Side-chain substitutions in a minibinder against a DUF1801 protein

The target is a DUF1801 domain-containing protein from Candidatus Lokiarchaeota archaeon: MEKKYSRETQIKIEKFLNFLESWEDLFSISINYYVGGWAIFLREKNMFPRSIVVFSPYDSDYCSIKSFEISFDKNTKEIFTELYNKENIKGLNALFIELKEVIYGKDIINTIKRKQ

The starting design is a minibinder of 93 residues: GEKFPKKMQKKVAMILLFNQVILLETFEKVDNAIAEGDEDDENIIEIMKLIPQLEAALDEALSQPPENITKAQFAKAGSILGRIVRNILKFKQ

Co-folded model of the target and the binder:
Amino acid sequence: MEKKYSRETQIKIEKFLNFLESWEDLFSISINYYVGGWAIFLREKNMFPRSIVVFSPYDSDYCSIKSFEISFDKNTKEIFTELYNKENIKGLNALFIELKEVIYGKDIINTIKRKQ
Amino acid sequence: GEKFPKKMQKKVAMILLFNQVILLETFEKVDNAIAEGDEDDENIIEIMKLIPQLEAALDEALSQPPENITKAQFAKAGSILGRIVRNILKFKQ
Repeated sequence: MEKKYSRETQIKIEKFLNFLESWEDLFSISINYYVGGWAIFLREKNMFPRSIVVFSPYDSDYCSIKSFEISFDKNTKEIFTELYNKENIKGLNALFIELKEVIYGKDIINTIKRKQ
Repeated sequence: GEKFPKKMQKKVAMILLFNQVILLETFEKVDNAIAEGDEDDENIIEIMKLIPQLEAALDEALSQPPENITKAQFAKAGSILGRIVRNILKFKQ
């Protein structure tokens, strides 16, 4: 299987995973590689039943953050309800700032303000 | 009770302080719902019951220095907040 991304992208992913090590007590962290890019999943252990997903096309300067509330139907597995979606975050510094804000609860604040 | 590693103690405290901000926003949401005549909505009623529970959980956890905050205290506050959020998501949707 051929790698579809540069050494610069590999370094970016490694820096991101190193940043996320400081959060592993609160989130289960995994990375998935797809044809069109990569995604890192942070699954809440202790605060809310939510998942935060960071994804990017390979060799892109841009990332997106989404978060979902996780619930269960008694006859189905997990249900994901979107809490947050921010696209076109350029660069690792902006990404880490935004991700920390979402971890702290920015997605919840925005959800409360948007729901009628 | 089990405590957080030193590297997490400040982060946990900051999340709980942010939960107080979320609680204030929730109060405003409930006030607006009551003003619009939705005081009998089952989700609003449930949120109103949960607000004092979250207040008590946050007071318990945040009355301590960060090194003494337990994983159980953090999880309790998070669980209550999650229930509030679920009711907000269901309200009029």

The site combines hydrophobic target residues, including Leu26, Phe48, Tyr104, Ile108, Ile109 and Ile112, with polar ones such as Ser22, Asp25 and Glu69. The binder meets it mainly through helices 1 and 3. All structures here are modeled, so every effect on binding is a prediction rather than a measurement. Each mutant is made from, and compared with, the parent sequence, meaning the best binder design so far.

1. Is binding preserved on changing methionine 14 to lysine, leucine 89 to asparagine and phenylalanine 91 to glutamine? Preserved and greatly improved, the prediction says. On helix 3, Leu89 lies against target Glu69, Thr81, Leu83 and Thr111; Asn89 keeps Thr81 and hydrogen-bonds to Glu69, a natural partner for an amide. On helix 1, Lys14 rests on target Tyr104 as methionine does, and position 91 stays peripheral. Binder Lys92 gains a hydrogen bond to the target Thr111 backbone, while binder Lys29 loses target Lys115 and Gln116. No single substitution can take the credit, and all three enter the parent sequence.

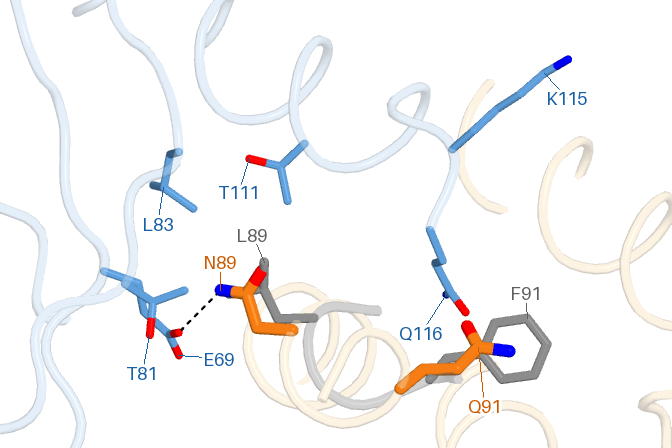
Leucine 89 to asparagine and phenylalanine 91 to glutamine near target Glu69, Thr81 and Gln116, with old side chains gray, new ones orange and target residues blue. In every panel, a dashed line is a polar contact in that particular model; the description keeps to bonds found in a majority of the models.

2. Which better describes the mutant taking asparagine 19 to histidine, leucine 81 to methionine and asparagine 89 to glutamate: a stronger binder or a weaker one? A much weaker one, as modeled. Glu89 forms a salt bridge with target Arg114 but gives up the hydrogen bond to target Glu69, whose charge may repel it. Met81 retains contact with target Ile108, and His19 finds no lasting partner. The parent sequence stands.

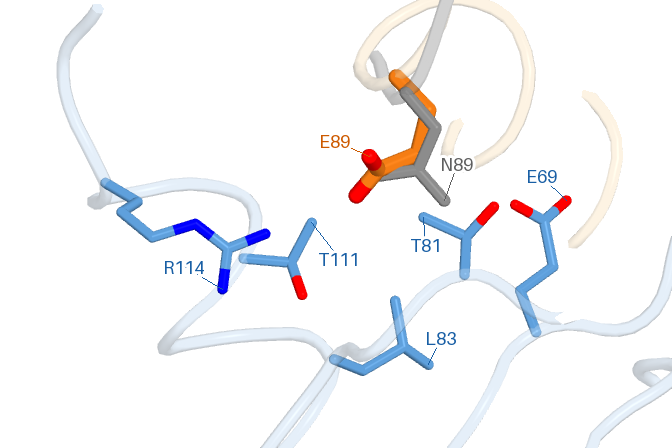
Asparagine 89 to glutamate, with target Glu69, Thr81 and Arg114.

3. Is it bad news for binding to change lysine 14 to leucine, alanine 75 to aspartate and glutamine 91 to alanine? Yes, predicted binding suffers badly. In the parent sequence, Lys14 lies on target Tyr104, while Ala75 and Gln91 only graze the target. The mutant cannot be placed reliably, so its contacts offer no explanation, and it is dropped.

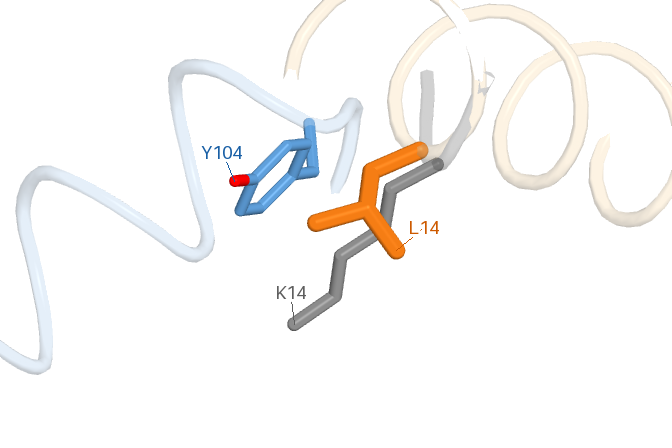
Lysine 14 to leucine beside target Tyr104, laid onto the parent's pose.

4. Does binding survive changing proline 5 to histidine? No, it is predicted to fall sharply. Pro5 sits in the loop before helix 1, against target Asp25. Proline restricts the backbone, so it may hold this loop in shape, but there is no trustworthy model of the mutant complex to confirm that. Proline stays.

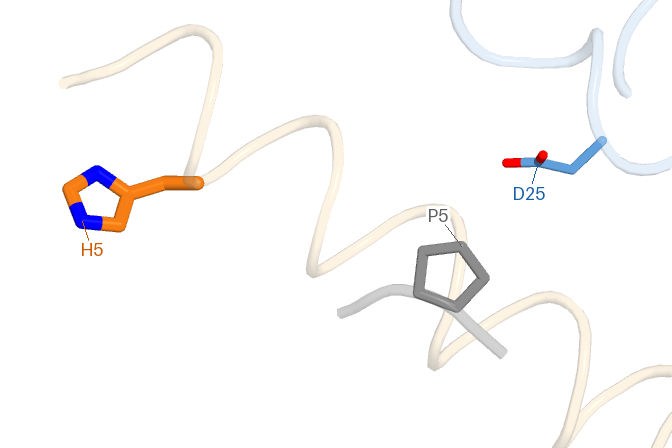
Proline 5 to histidine beside target Asp25, laid onto the parent's pose.

5. Does glycine 82 to isoleucine make a stronger binder or a weaker one? A weaker one, by prediction. On helix 3, Gly82 only brushes target Phe48 and Glu69, and isoleucine makes fuller contact with both. However, binder Asn89 loses its hydrogen bond to target Glu69 and its contact with Thr81. The added bulk seems to disturb a useful arrangement nearby, and glycine is kept.

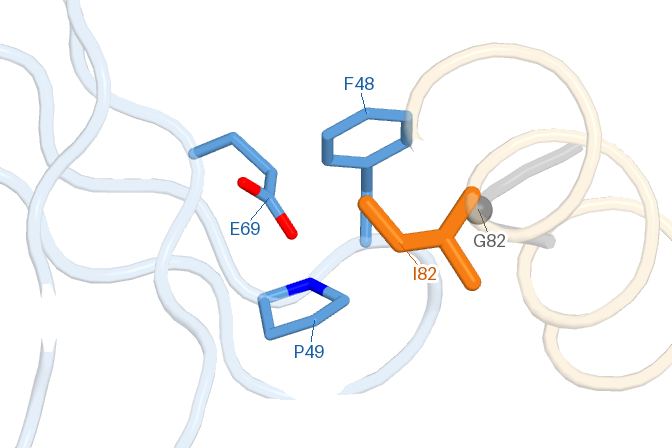
Glycine 82 to isoleucine, with target Phe48, Pro49 and Glu69.

6. Is changing lysine 11 to leucine, asparagine 19 to valine and isoleucine 22 to methionine bad news? Yes, computed binding suffers greatly, and these helix 1 substitutions are discarded. Lys11 hydrogen-bonds to both the side chain and backbone of target Ser22, which a leucine side chain cannot do. Ile22 fits against target Ile108 and Ile109, while Asn19 is marginal. Losing the Ser22 bonds could matter, but the mutant's placement is too uncertain to tell.

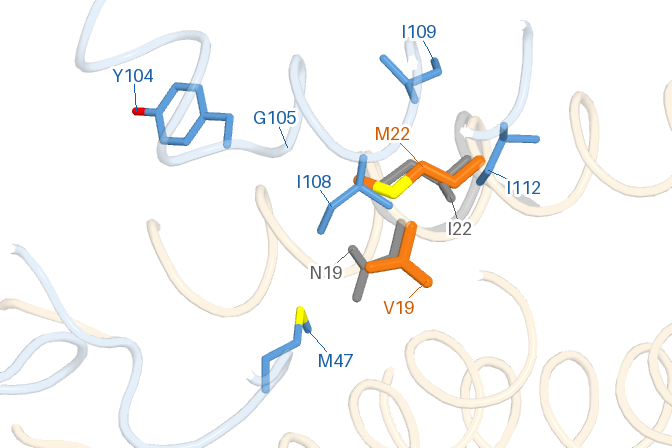
Isoleucine 22 to methionine and asparagine 19 to valine, with target Met47, Ile108 and Ile109.

7. Is binding preserved on changing methionine 8 to phenylalanine, phenylalanine 74 to leucine and valine 85 to aspartate? No, it is expected to be far weaker. Binder Met8 and Phe74 both touch target Leu26, and binder Val85 sits against target Phe48, Glu69 and Ile108. Aspartate there would put a negative charge among hydrophobic groups and beside another acid. That is only a plausible cause, since three residues change and no dependable complex emerges. None is retained.

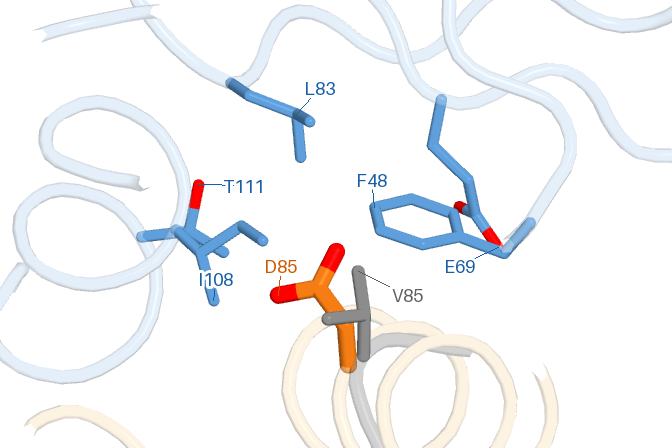
Valine 85 to aspartate near target Phe48, Glu69 and Ile108, laid onto the parent's pose.

8. Which better describes the glycine 78 to arginine mutant: stronger than the parent sequence, or weaker? A stronger binder, as predicted. On helix 3, Gly78 scarcely reaches target Met47 and Phe48. Arginine lies along Phe48 and forms a salt bridge with target Glu44, gains that apparently outweigh the like charge of nearby target Arg50. Binder Lys92 also adds a hydrogen bond to target Thr111, though binder Ile15 and Phe74 lose target Met47. Arg78 joins the parent sequence.

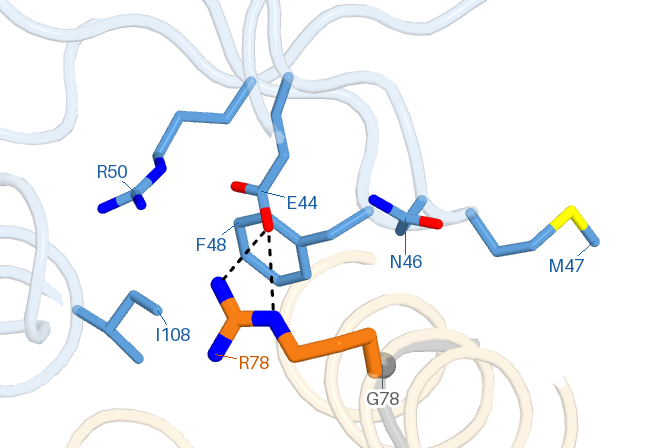
Glycine 78 to arginine, with target Glu44, Phe48 and Arg50.

9. Is it bad news to change proline 5 to serine, arginine 86 to serine and asparagine 89 to leucine? Yes, modeled binding suffers. On helix 3, Arg86 makes a salt bridge with target Glu69 and a hydrogen bond to Ser71, and the short serine makes neither. Leu89 touches target Glu69, Thr81 and Leu83 but lacks asparagine's hydrogen bond. Ser5, like proline, only skims target Asp25. The lost polar bonds are the likelier cost, and the parent sequence is unchanged.

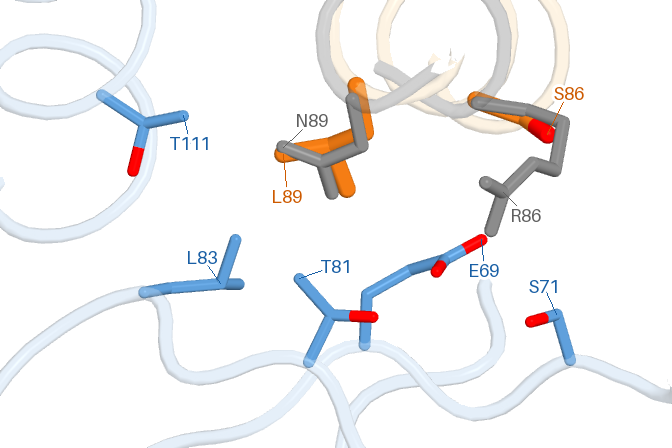
Asparagine 89 to leucine and arginine 86 to serine, with target Glu69, Ser71 and Leu83.

10. Does binding hold up with asparagine 89 to lysine? No, the prediction is a steep drop. Lysine might seem suited to target Glu69, but it instead reaches along target Thr81, Leu83 and Thr111, bonds to the Glu82 backbone and approaches positively charged Arg114. Binder Lys92 also loses its hydrogen bonds to target Thr111. Repulsion and lost bonds probably both count, and Asn89 remains.

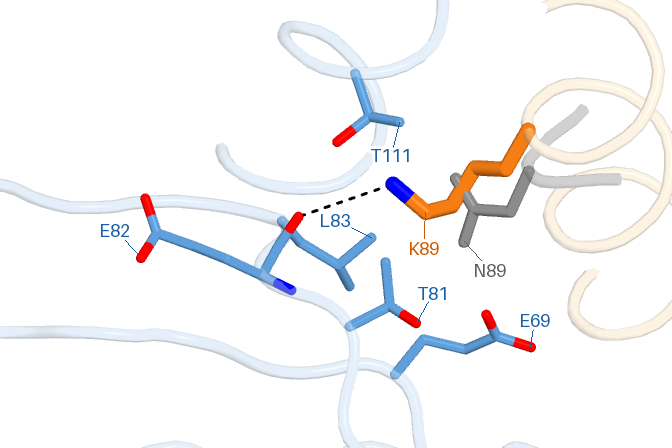
Asparagine 89 to lysine, with target Glu69, Glu82 and Thr111.

11. Is the proline 5 to arginine mutant a stronger binder or a weaker one? A far weaker one, by computation. Although arginine could in principle pair with target Asp25, no convincing bound arrangement appears. Pro5 has only a glancing contact with Asp25 in this parent sequence, which suggests that its value lies in shaping the loop. It is kept.

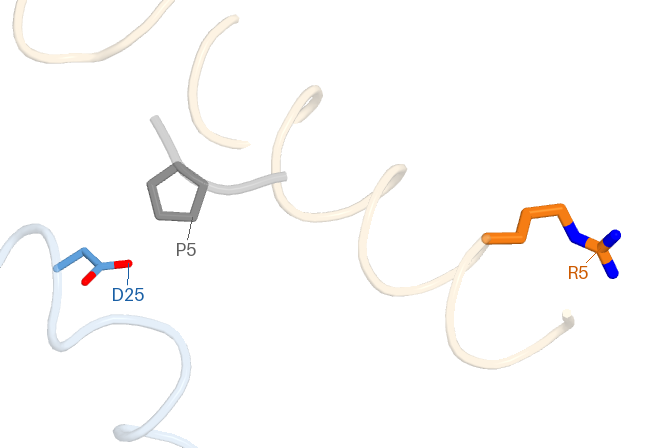
Proline 5 to arginine beside target Asp25, laid onto the parent's pose.

12. Is phenylalanine 74 to methionine bad news for binding? Yes, predicted binding suffers severely. On helix 3, Phe74 leans on target Leu26 and Asn46, whereas methionine holds no consistent contact. The binder shifts, and its Arg86 loses the hydrogen bond to target Ser71 while its Asn89 leaves target Thr81. The rigid ring appears to help seat the whole helix, and it stays.

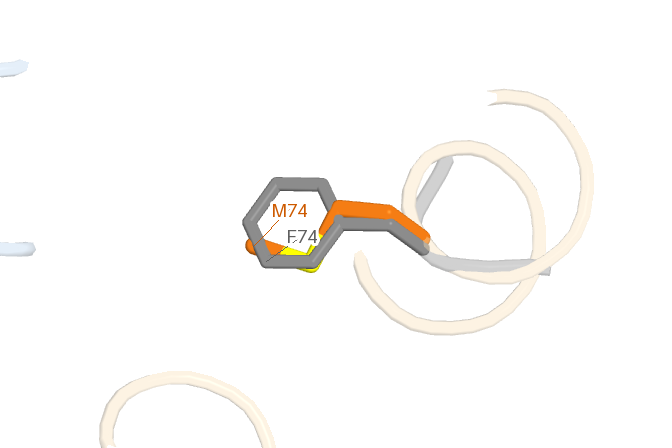
Phenylalanine 74 to methionine, with the parent laid onto the mutant's pose and no target residue close enough to draw.

13. Is binding preserved on changing glutamate 25 to glutamine, valine 85 to asparagine and arginine 86 to tyrosine? No, it is greatly reduced in the model. Gln25, on helix 1, touches target Ile112 but lacks glutamate's salt bridge with Lys113. Tyr86 still contacts target Glu69 and Ser71, without arginine's polar bonds. Asn85 hydrogen-bonds to target Thr111 yet puts a polar group against Phe48. Any of these could contribute, and none goes forward.

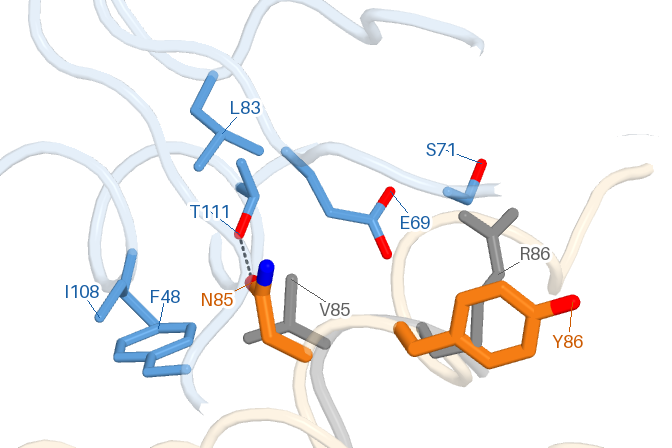
Valine 85 to asparagine and arginine 86 to tyrosine, with target Phe48, Glu69, Ser71 and Thr111.

14. Does isoleucine 88 to valine give a stronger binder or a weaker one? Neither; it is predicted to bind about equally. Both branched, hydrophobic side chains reach target Ile112 from helix 3, so isoleucine's extra carbon seems dispensable. With no clear gain, the parent sequence keeps Ile88.

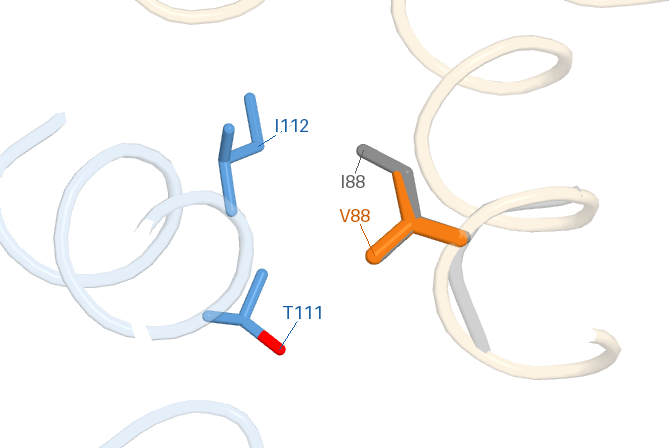
Isoleucine 88 to valine, with target Thr111 and Ile112.

15. Is changing proline 5 to alanine, phenylalanine 18 to leucine and phenylalanine 74 to valine bad news? Yes, binding is expected to suffer heavily. On helix 1, Phe18 covers target Tyr104, Gly105 and Ile109, while binder Phe74 meets target Leu26 and Asn46. Smaller side chains may leave gaps at both patches, and alanine may loosen the loop. The mutant has no reliable placement to test these ideas against, and it is set aside.

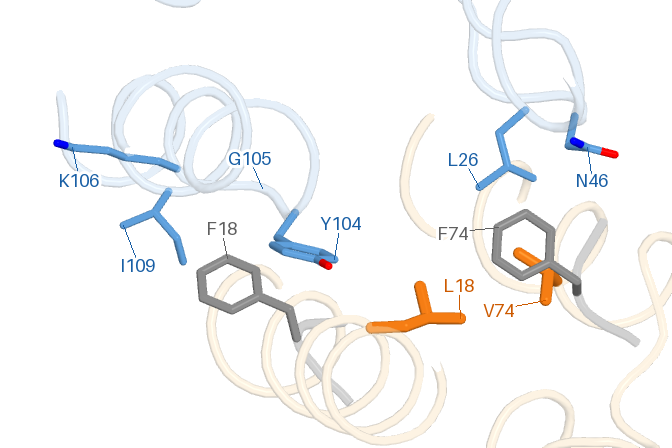
Phenylalanine 18 to leucine and phenylalanine 74 to valine near target Leu26, Asn46 and Tyr104, laid onto the parent's pose.

16. Does binding survive changing arginine 86 to glutamate, asparagine 89 to tyrosine and glutamine 91 to arginine? No, computed binding falls a long way. With its charge reversed, position 86 leaves target Glu69 and Ser71 for Pro49. Tyr89 lies against target Glu69, Leu83 and Thr111 without asparagine's hydrogen bond, and Arg91 has no stable partner. Target Glu69 thus loses both polar partners, a likely part of the cost. The parent sequence stands.

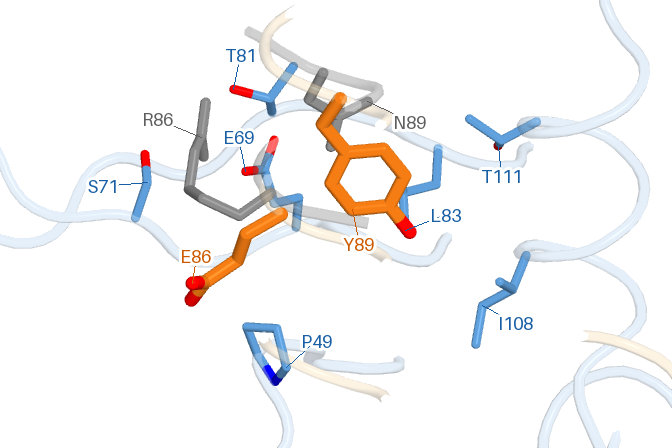
Asparagine 89 to tyrosine and arginine 86 to glutamate, with target Pro49, Glu69 and Ser71.

17. Which better describes the valine 85 to histidine mutant: a stronger binder or a weaker one? A much weaker one, by prediction. Valine touches target Phe48 and Glu69; histidine reaches target Phe48, Leu83, Ile108 and Ile112 and hydrogen-bonds to Thr111. Yet binder Arg86 loses its salt bridge with target Glu69, and binder Lys11 its bond to the target Ser22 backbone. The larger, more polar ring probably fits poorly despite its added contacts, and valine remains.

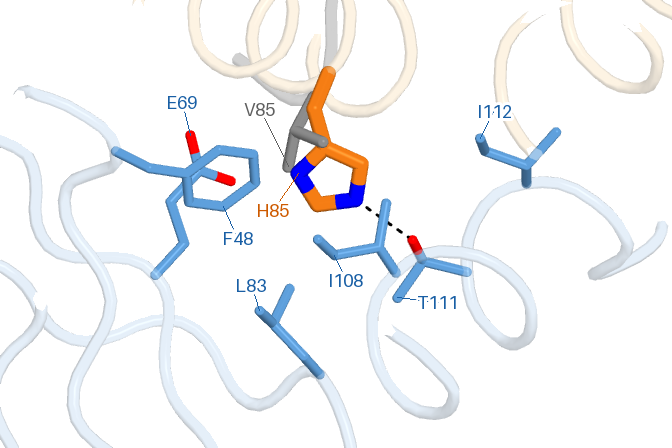
Valine 85 to histidine, with target Phe48, Glu69, Ile108 and Thr111.

The best design is mutant 8, which carries Lys14, Arg78, Asn89 and Gln91. Its interface is modeled with confidence, and it is predicted to bind far better than the starting design: GEKFPKKMQKKVAKILLFNQVILLETFEKVDNAIAEGDEDDENIIEIMKLIPQLEAALDEALSQPPENITKAQFAKARSILGRIVRNINKQKQ

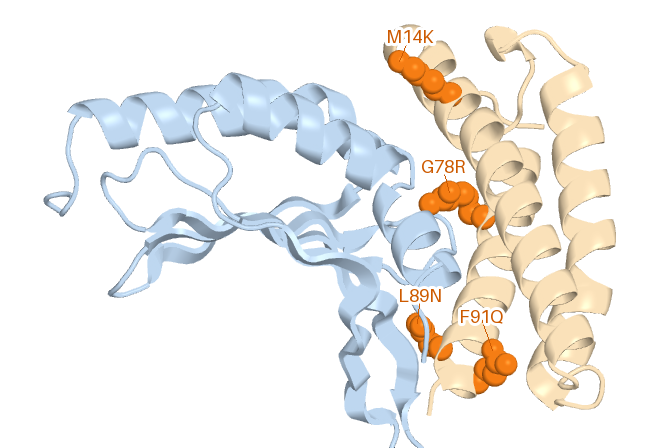
The whole final complex, with the target pale blue, the binder pale orange and side chains that differ from the start as orange spheres.

The predictions favor a hydrophobic center on the binder: Phe18 and Ile22 against the target helix bearing Tyr104 and Ile109, Phe74 on target Leu26, and Leu81 and Val85 on target Phe48. Single substitutions support a ring at binder position 74 and a small nonpolar side chain at 85, while 88 accepts isoleucine or valine.

Around that center, they favor polar side chains matched in charge and reach. Binder Arg78 pairs with target Glu44, the only gain traced to one substitution, and binder Arg86 and Asn89 share target Glu69. The favored design also links binder Lys11, Glu25 and Lys92 to target Ser22, Lys113 and Thr111, respectively.

The predictions argue against replacing binder Pro5, adding bulk at 82 or 85, or placing a charge at 89. Extra contacts tend not to pay when they cost the binder its bonds to target Glu69.